The target is a DUF1653 domain-containing protein from the Terrabacteria group: MREIEENKTYRHFKGNVYKVLFIGNDSEKTDENGNPVKVVIYKSNHDGKIWVRPYDNFISKVDKEKYPSAEQEYRFEMVD

The starting binder is a nanobody, numbered sequentially along its chain: QVQLVESGGGLVQAGGSLRLSCTASGRTSSILIMAWFRQAPGKERDRVSAILIDGKFTWYHDSVKGRFTISRDNAKNTVYLQMNSLKPEDTAVYYCAALAEDASSPFSVLYYWGQGTQVTVSS

Predicted starting complex, target first:
């Protein structure tokens, strides 16, 4: 499937850009298979805030029922 | 500007353990991620492990999962790498690194590096 690259810039489908800082694991949460929950840690280029999101959500597609005019297929797409 | 000082390296027999320490000073509030890299002779520098500064999110290279543990002491600006079940292929210079906000541009990040500490695992 899609692979997310650290140190690359991604555009959210609403227009803001983010830098993926690192891909890691939650030290306190596990999935149904006993594996640590995988997360993406990223930094907003517009306000500098640090965000954490589950990897599966980060790589997911735009909900076109909610956002039918969205031009991007994926919620985050690499721009560099 | 961030300064990093490593300690804890040395010579150990295969199967043994070592604990590396890295203490940060200077603009430590700008640090977002602490990491350990290693470089063996004739090889490129590879990331071994990383931890988000809040301590809740970690990463491990597949070659060290289950054997190495990264942790952070919030009170001392110190990150540790506990290395268990050491193998000769773990022999390398280990570098502490910090990814921090640039003082002149808080939307930019850059790495700061320690001087490195030698780990040698004999068979």
């Amino acid at each position: 499937m899609r692979e997310i690259e650290e140190n690359k810039t991604y555009r959210h489908f609403k227009g803001n850009v983010y830098k993926v800082l690192f891909i890691g694991n939650d030290s306190e949460k596990t999935d149904e298979n006993g594996n640590p929950v995988k997360v993406v840690i990223y930094k907003s280029n517009h306000d500098g805030k640090i965000w954490v999101r589950p990897y599966d959500n980060f790589i997911s597609k735009v909900d076109k029922e909610k956002y039918p005019s969205a031009e991007q297929e994926y919620r985050f797409e690499m721009v560099d | 500007q961030v300064q990093l000082v490593e300690s804890g390296g040395g010579l150990v027999q295969a199967g043994g353990s070592l604990r590396l320490s890295c203490t940060a000073s200077g603009r430590t509030s700008s640090i977002l991620i602490m990491a350990w890299f290693r470089q063996a002779p004739g090889k490129e520098r590879d990331r071994v492990s990383a931890i988000l500064i809040d301590g809740k999110f970690t990463w491990y290279h597949d070659s060290v999962k289950g054997r190495f543990t990264i942790s952070r002491d919030n009170a001392k600006n110190t990150v540790y790498l506990q290395m268990n079940s050491l193998k000769p292929e773990d022999t390398a210079v280990y570098y502490c690194a910090a990814l921090a906000e640039d003082a002149s541009s808080p939307f930019s990040v850059l790495y700061y590096w320690g001087q490195g500490t030698q780990v040698t695992v004999s068979s």

The target's site combines strands, carrying Leu21, Phe22, Val39, Ile41, Lys43, Ile50 and Val52, with loops around Ser27 and Asn45. All three binder CDRs reach it, and framework Arg47 forms a salt bridge with target Glu6. Every structure and binding outcome here is computed, not measured. Substitutions are made in the working design, the best binder so far.

## Design 1

Do aspartate in place of Phe57, glutamine in place of Thr58 and lysine in place of Pro106 improve predicted binding, or are they a liability?

They are a large liability. Binder Phe57 lies against target Asp26, Val39, Ile41 and Val52, while the backbones of Thr58 and Pro106 hydrogen-bond to target Asn25 and Lys43. The variant has no reliable placement. Aspartate plausibly suits that mostly hydrophobic patch poorly, but no substitution is isolated.

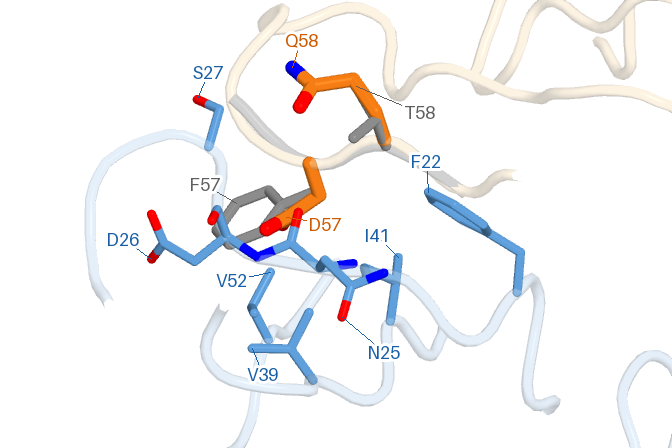
Aspartate 57 and glutamine 58, overlaid on the earlier pose near Asn25, Val39 and Ile41, with old side chains gray, new ones orange and target residues blue. Throughout, dashed lines are the polar contacts of just the one model drawn; the text counts only contacts that most of the models share.

## Design 2

Is there any predicted benefit from arginine in place of Gly55?

None; it is a liability. This CDR2 glycine only grazes target Ser27, and with arginine the binding mode is uncertain. The loop may need glycine's backbone freedom.

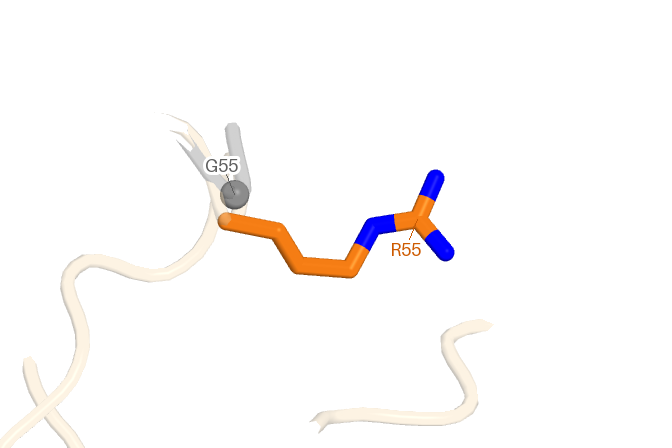
Arginine in place of Gly55, with no target residue close enough to draw.

## Design 3

True or false: proline in place of Lys56 favors predicted binding.

True. Proline keeps this CDR2 position's backbone hydrogen bonds with target Ser27 and adds packing against target Glu28. Its ring may steady the loop, outweighing the loss of binder Phe57's contact with target Ile41 and binder Pro106's bond to target Lys43. This becomes the working design.

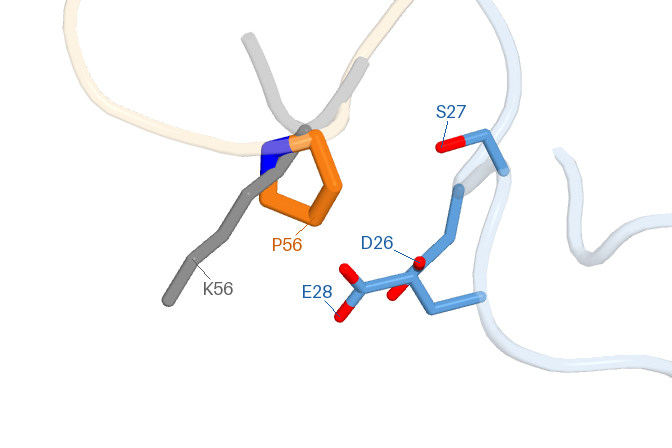
Proline in place of Lys56, beside target Asp26, Ser27 and Glu28.

## Design 4

With phenylalanine in place of Ser29, lysine in place of Pro56 and alanine in place of Glu101, is predicted binding tighter or looser?

Much looser. Binder position 29 makes no lasting contact either way. Lysine gives up the packing on target Glu28, undoing the previous gain, and alanine removes CDR3's salt bridge with target Lys43. Both losses probably contribute.

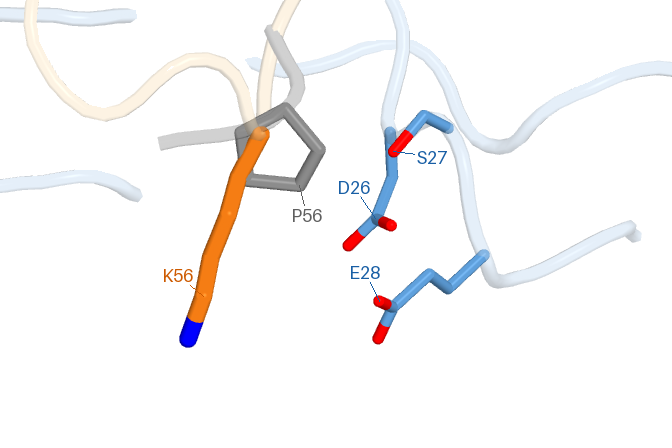
Lysine in place of Pro56, beside target Ser27 and Glu28.

## Design 5

How does the binder fare with aspartate in place of Leu32, tyrosine in place of Phe57 and alanine in place of Ser104?

It is predicted to fare better, and all three carry forward. In CDR1, Asp32 still touches target Ile50 and adds a salt bridge with target Lys43. Tyr57 regains target Ile41, and binder Leu52 now reaches target Ile50. Position 104 has no consistent contact before or after. Charge pairing and fuller packing are plausible causes, but credit cannot be divided.

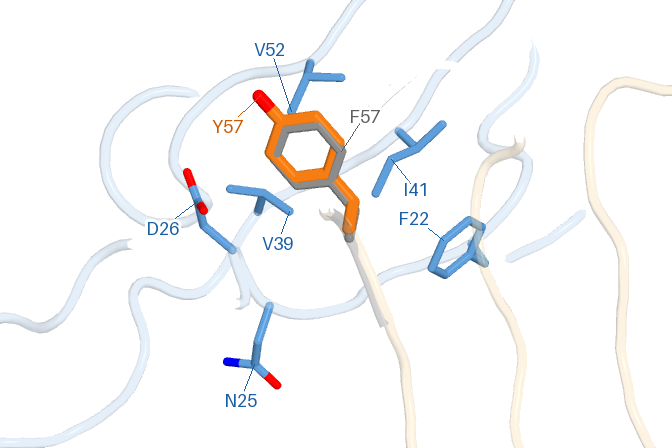
Tyrosine in place of Phe57, with target Asp26, Val39, Ile41 and Val52.

## Design 6

Imagine the working design with only leucine in place of Phe107. How does its predicted affinity compare?

It is lower. This CDR3 ring rests on target His46, Asp47 and Gly48, whereas leucine meets only Asn45 and Asp47. A broad, flat side chain seems to cover this loop better.

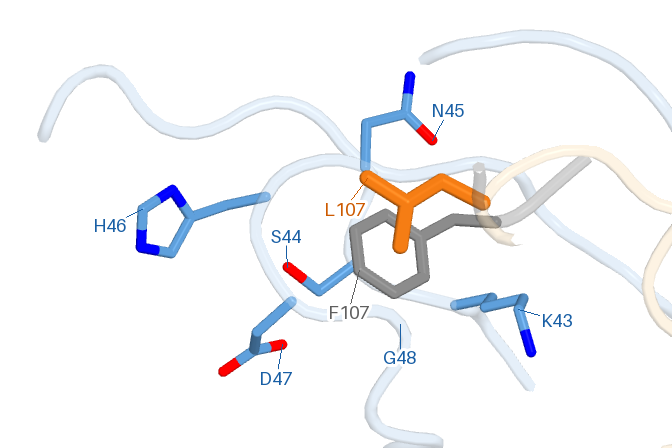
Leucine in place of Phe107, beside target residues Asn45 to Gly48.

## Design 7

Do valine in place of Leu52, isoleucine in place of Trp59 and threonine in place of Phe107 help or hurt predicted binding?

They hurt greatly. On the target, Val52 of the binder keeps Ile41 but loses Phe22 and Ile50; Ile59 keeps Phe22 and trades Gly24 for Ile41; Thr107 reaches only Asn45. Binder Asp32 also loses its salt bridge. Despite new contacts elsewhere, shrinking three side chains together probably loosens the fit.

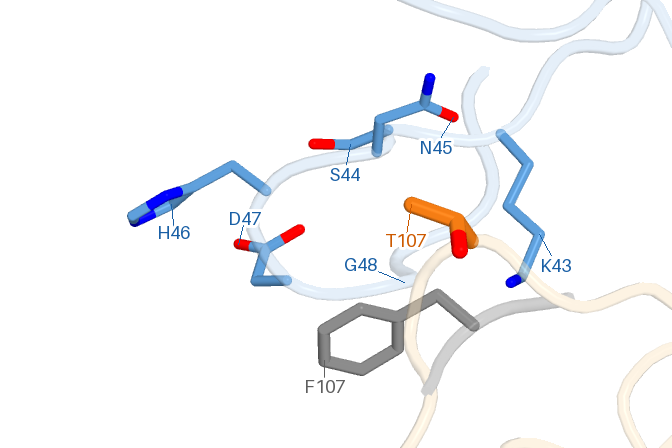
Threonine in place of Phe107, near target Lys43 and Asn45.

## Design 8

Does glutamine in place of Tyr57 bring any predicted benefit?

No, it is a major liability, with no dependable pose. A flexible polar chain probably cannot replace the ring's packing on target Val39, Ile41 and Val52.

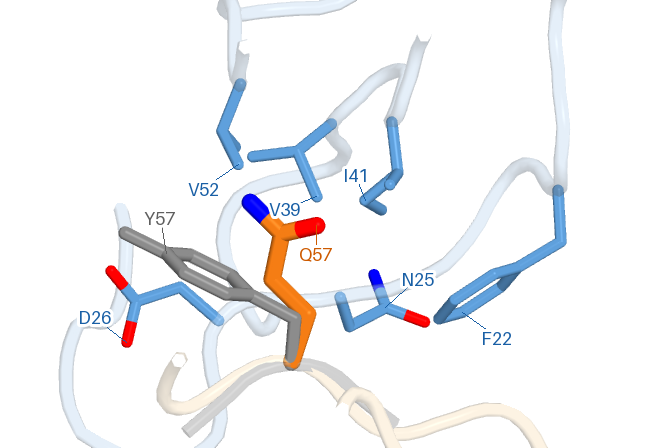
Glutamine in place of Tyr57, overlaid on the earlier pose near target Val39, Ile41 and Val52.

## Design 9

True or false: methionine in place of Leu52 favors binding in the model.

False; it strongly disfavors it. This CDR2 leucine nestles against target Phe22, Ile41 and Ile50, while the methionine variant cannot be placed with confidence. Both are hydrophobic, so leucine's branched shape may be what matters.

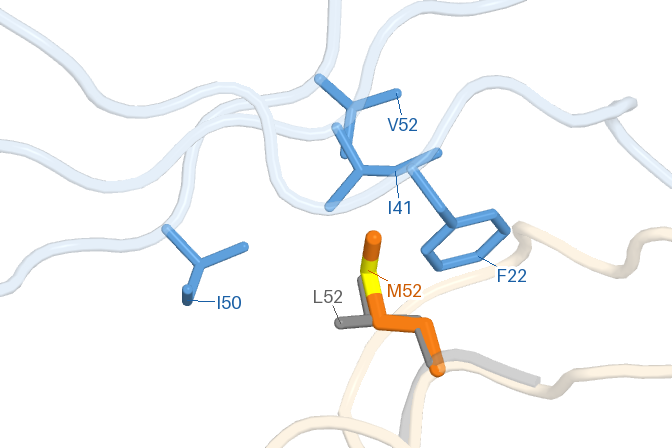
Methionine in place of Leu52, overlaid on the earlier pose near target Phe22, Ile41 and Ile50.

## Design 10

Does isoleucine in place of Val109 make a tighter or a looser predicted binder?

Looser. This CDR3 side chain moves from target Lys43 to Leu21, while binder Phe107 picks up target Asn45. The extra bulk may disturb the fit around target Lys43.

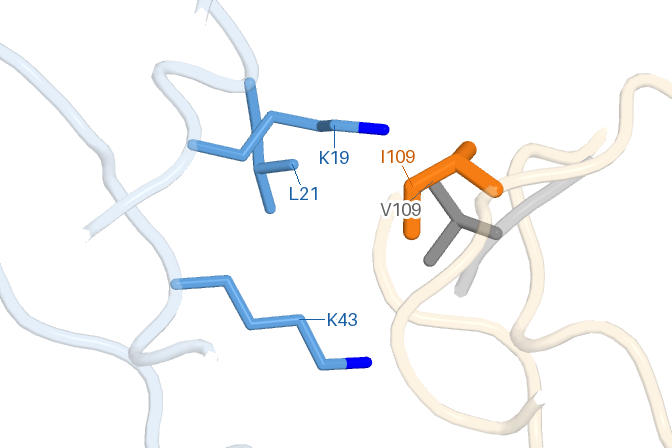
Isoleucine in place of Val109, with target Lys19, Leu21 and Lys43.

## Design 11

How does glutamate in place of Pro56 fare against the working design?

Far worse in prediction, with no trustworthy pose to replace proline's contacts with target Ser27 and Glu28. Glutamate lacks proline's rigidity and may be repelled by target Asp26 and Glu28.

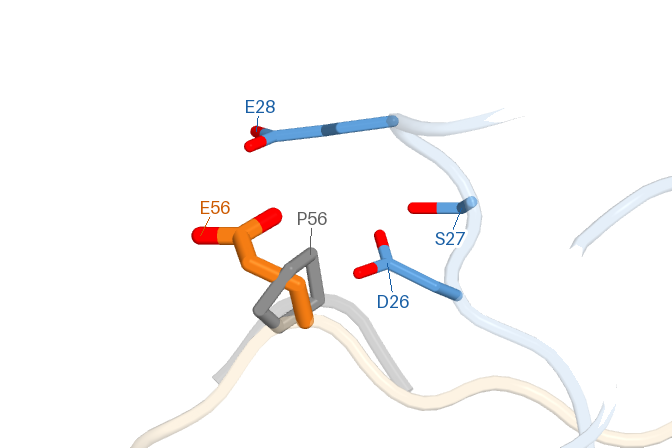
Glutamate in place of Pro56, overlaid on the earlier pose near target Asp26, Ser27 and Glu28.

## Design 12

Suppose the only change is valine in place of Ile33. How does the expected affinity compare?

It is higher, and valine joins the working design. Both CDR1 side chains contact target Leu21 and Phe22, so the contacts do not explain the gain. Valine may simply fit more comfortably.

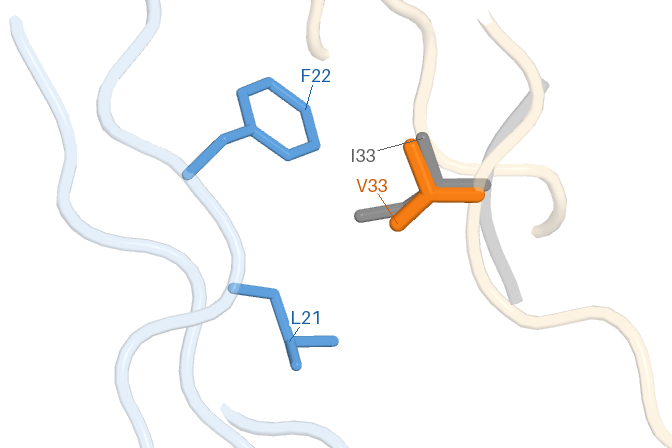
Valine in place of Ile33, beside target Leu21 and Phe22.

## Design 13

Does phenylalanine in place of Ile51 improve modelled binding, or is it a liability?

It is a liability. Either CDR2 residue only brushes target Phe22, leaving the result unexplained by contacts. The ring might crowd the nanobody's own interior.

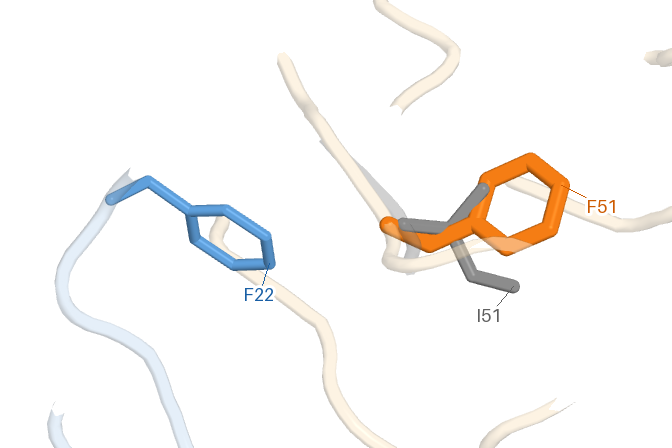
Phenylalanine in place of Ile51, near target Phe22.

## Design 14

Is any binding benefit expected from tryptophan in place of Tyr57?

None; the penalty is large, and the complex becomes uncertain. The double ring may be too big for tyrosine's space against target Asp26, Val39, Ile41 and Val52.

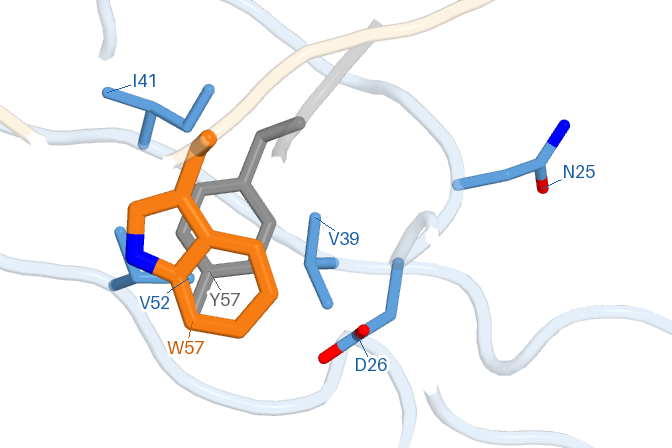
Tryptophan in place of Tyr57, with target Asp26, Val39, Ile41 and Val52.

## Design 15

True or false: threonine in place of Tyr57 is predicted to favor binding.

False; it is strongly disfavored and yields no clear binding mode. Threonine offers a hydroxyl but is probably too short to span the target patch that tyrosine covers.

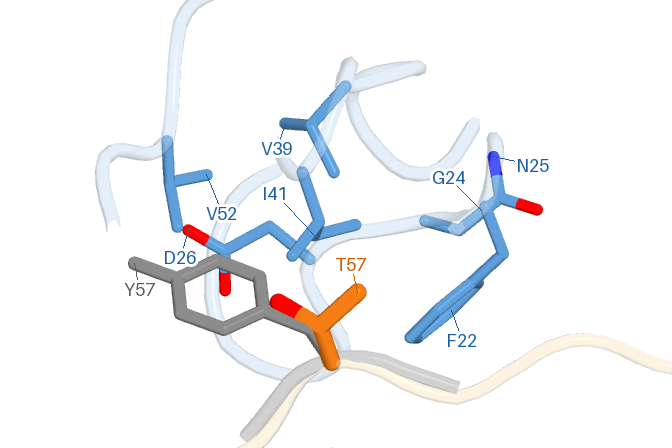
Threonine in place of Tyr57, overlaid on the earlier pose near target Val39, Ile41 and Val52.

## Design 16

With alanine in place of Val33, is computed binding tighter or looser?

Much looser, and no convincing pose emerges. Alanine probably leaves a gap against target Leu21 and Phe22. With isoleucine also behind valine, this position seems to have a narrow size preference.

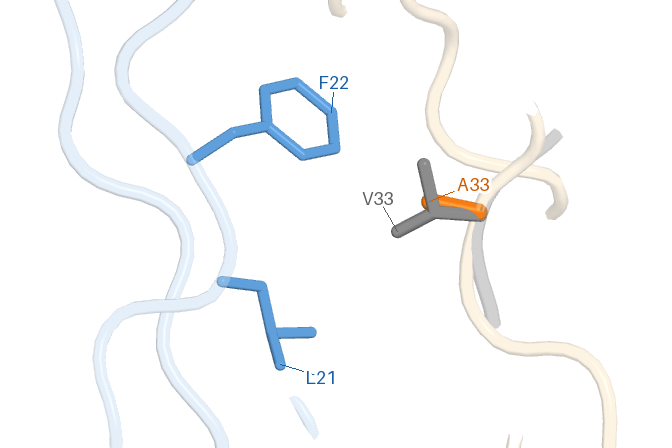
Alanine in place of Val33, beside target Leu21 and Phe22.

## Design 17

How does the binder fare with tyrosine in place of Asp32, phenylalanine in place of Ile51 and arginine in place of Phe107?

It is predicted to fare far worse. Tyr32 contacts target Leu21, Lys43 and Ile50 but forfeits the salt bridge. Arg107 exchanges loop packing for a hydrogen bond to target Asn45's backbone. Phe51, already unfavorable alone, still only skims target Phe22. All three may contribute.

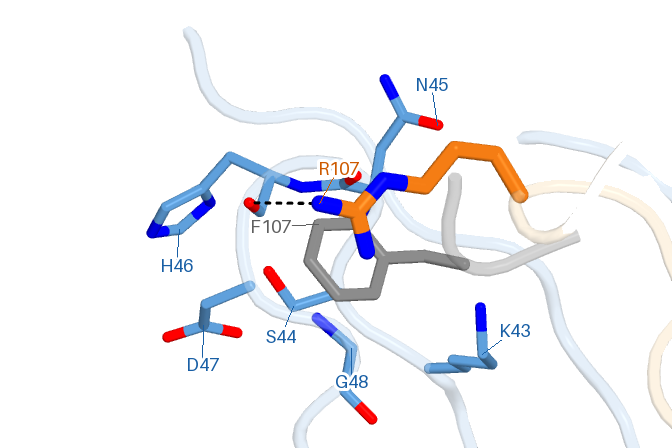
Arginine in place of Phe107, beside target residues Lys43 to Gly48.

## What the target wants

The best binder is design 12, predicted to bind far better than the start, with a confidently modelled interface: QVQLVESGGGLVQAGGSLRLSCTASGRTSSIDVMAWFRQAPGKERDRVSAILIDGPYTWYHDSVKGRFTISRDNAKNTVYLQMNSLKPEDTAVYYCAALAEDAASPFSVLYYWGQGTQVTVSS

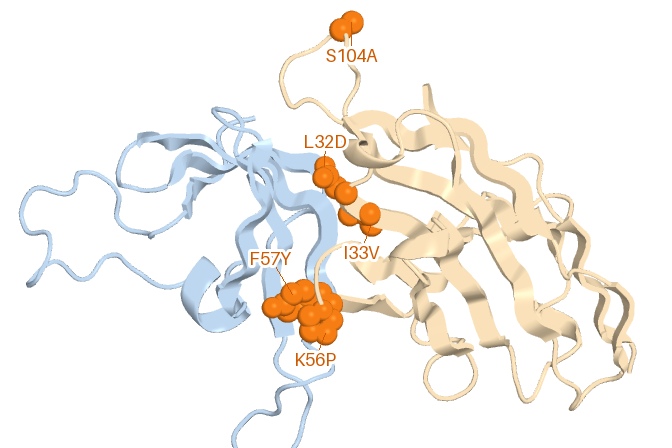
The final complex, target pale blue and binder pale orange, with side chains that differ from the start as orange spheres.

The predictions favor closely sized hydrophobic side chains on the target's strands: binder Val33 against Leu21 and Phe22, Leu52 against Phe22, Ile41 and Ile50, and a single aromatic ring at 57 against Val39, Ile41 and Val52. Binder Trp59 also covers target Phe22, though it is never changed alone.

In CDR2, they favor Gly55 and Pro56, with the backbone at 56 and 58 bonding to target Ser27 and Asn25. In CDR3, they favor Phe107 on the target's His46 loop and Val109 beside target Lys43. That lysine appears to welcome the binder's acidic Asp32 and Glu101, although the evidence comes only from combined substitutions.

The predictions disfavor extra bulk at binder positions 51, 55 and 109, methionine at 52, alanine at 33, glutamate at 56, losing the ring at 107, and either removing or doubling the ring at 57.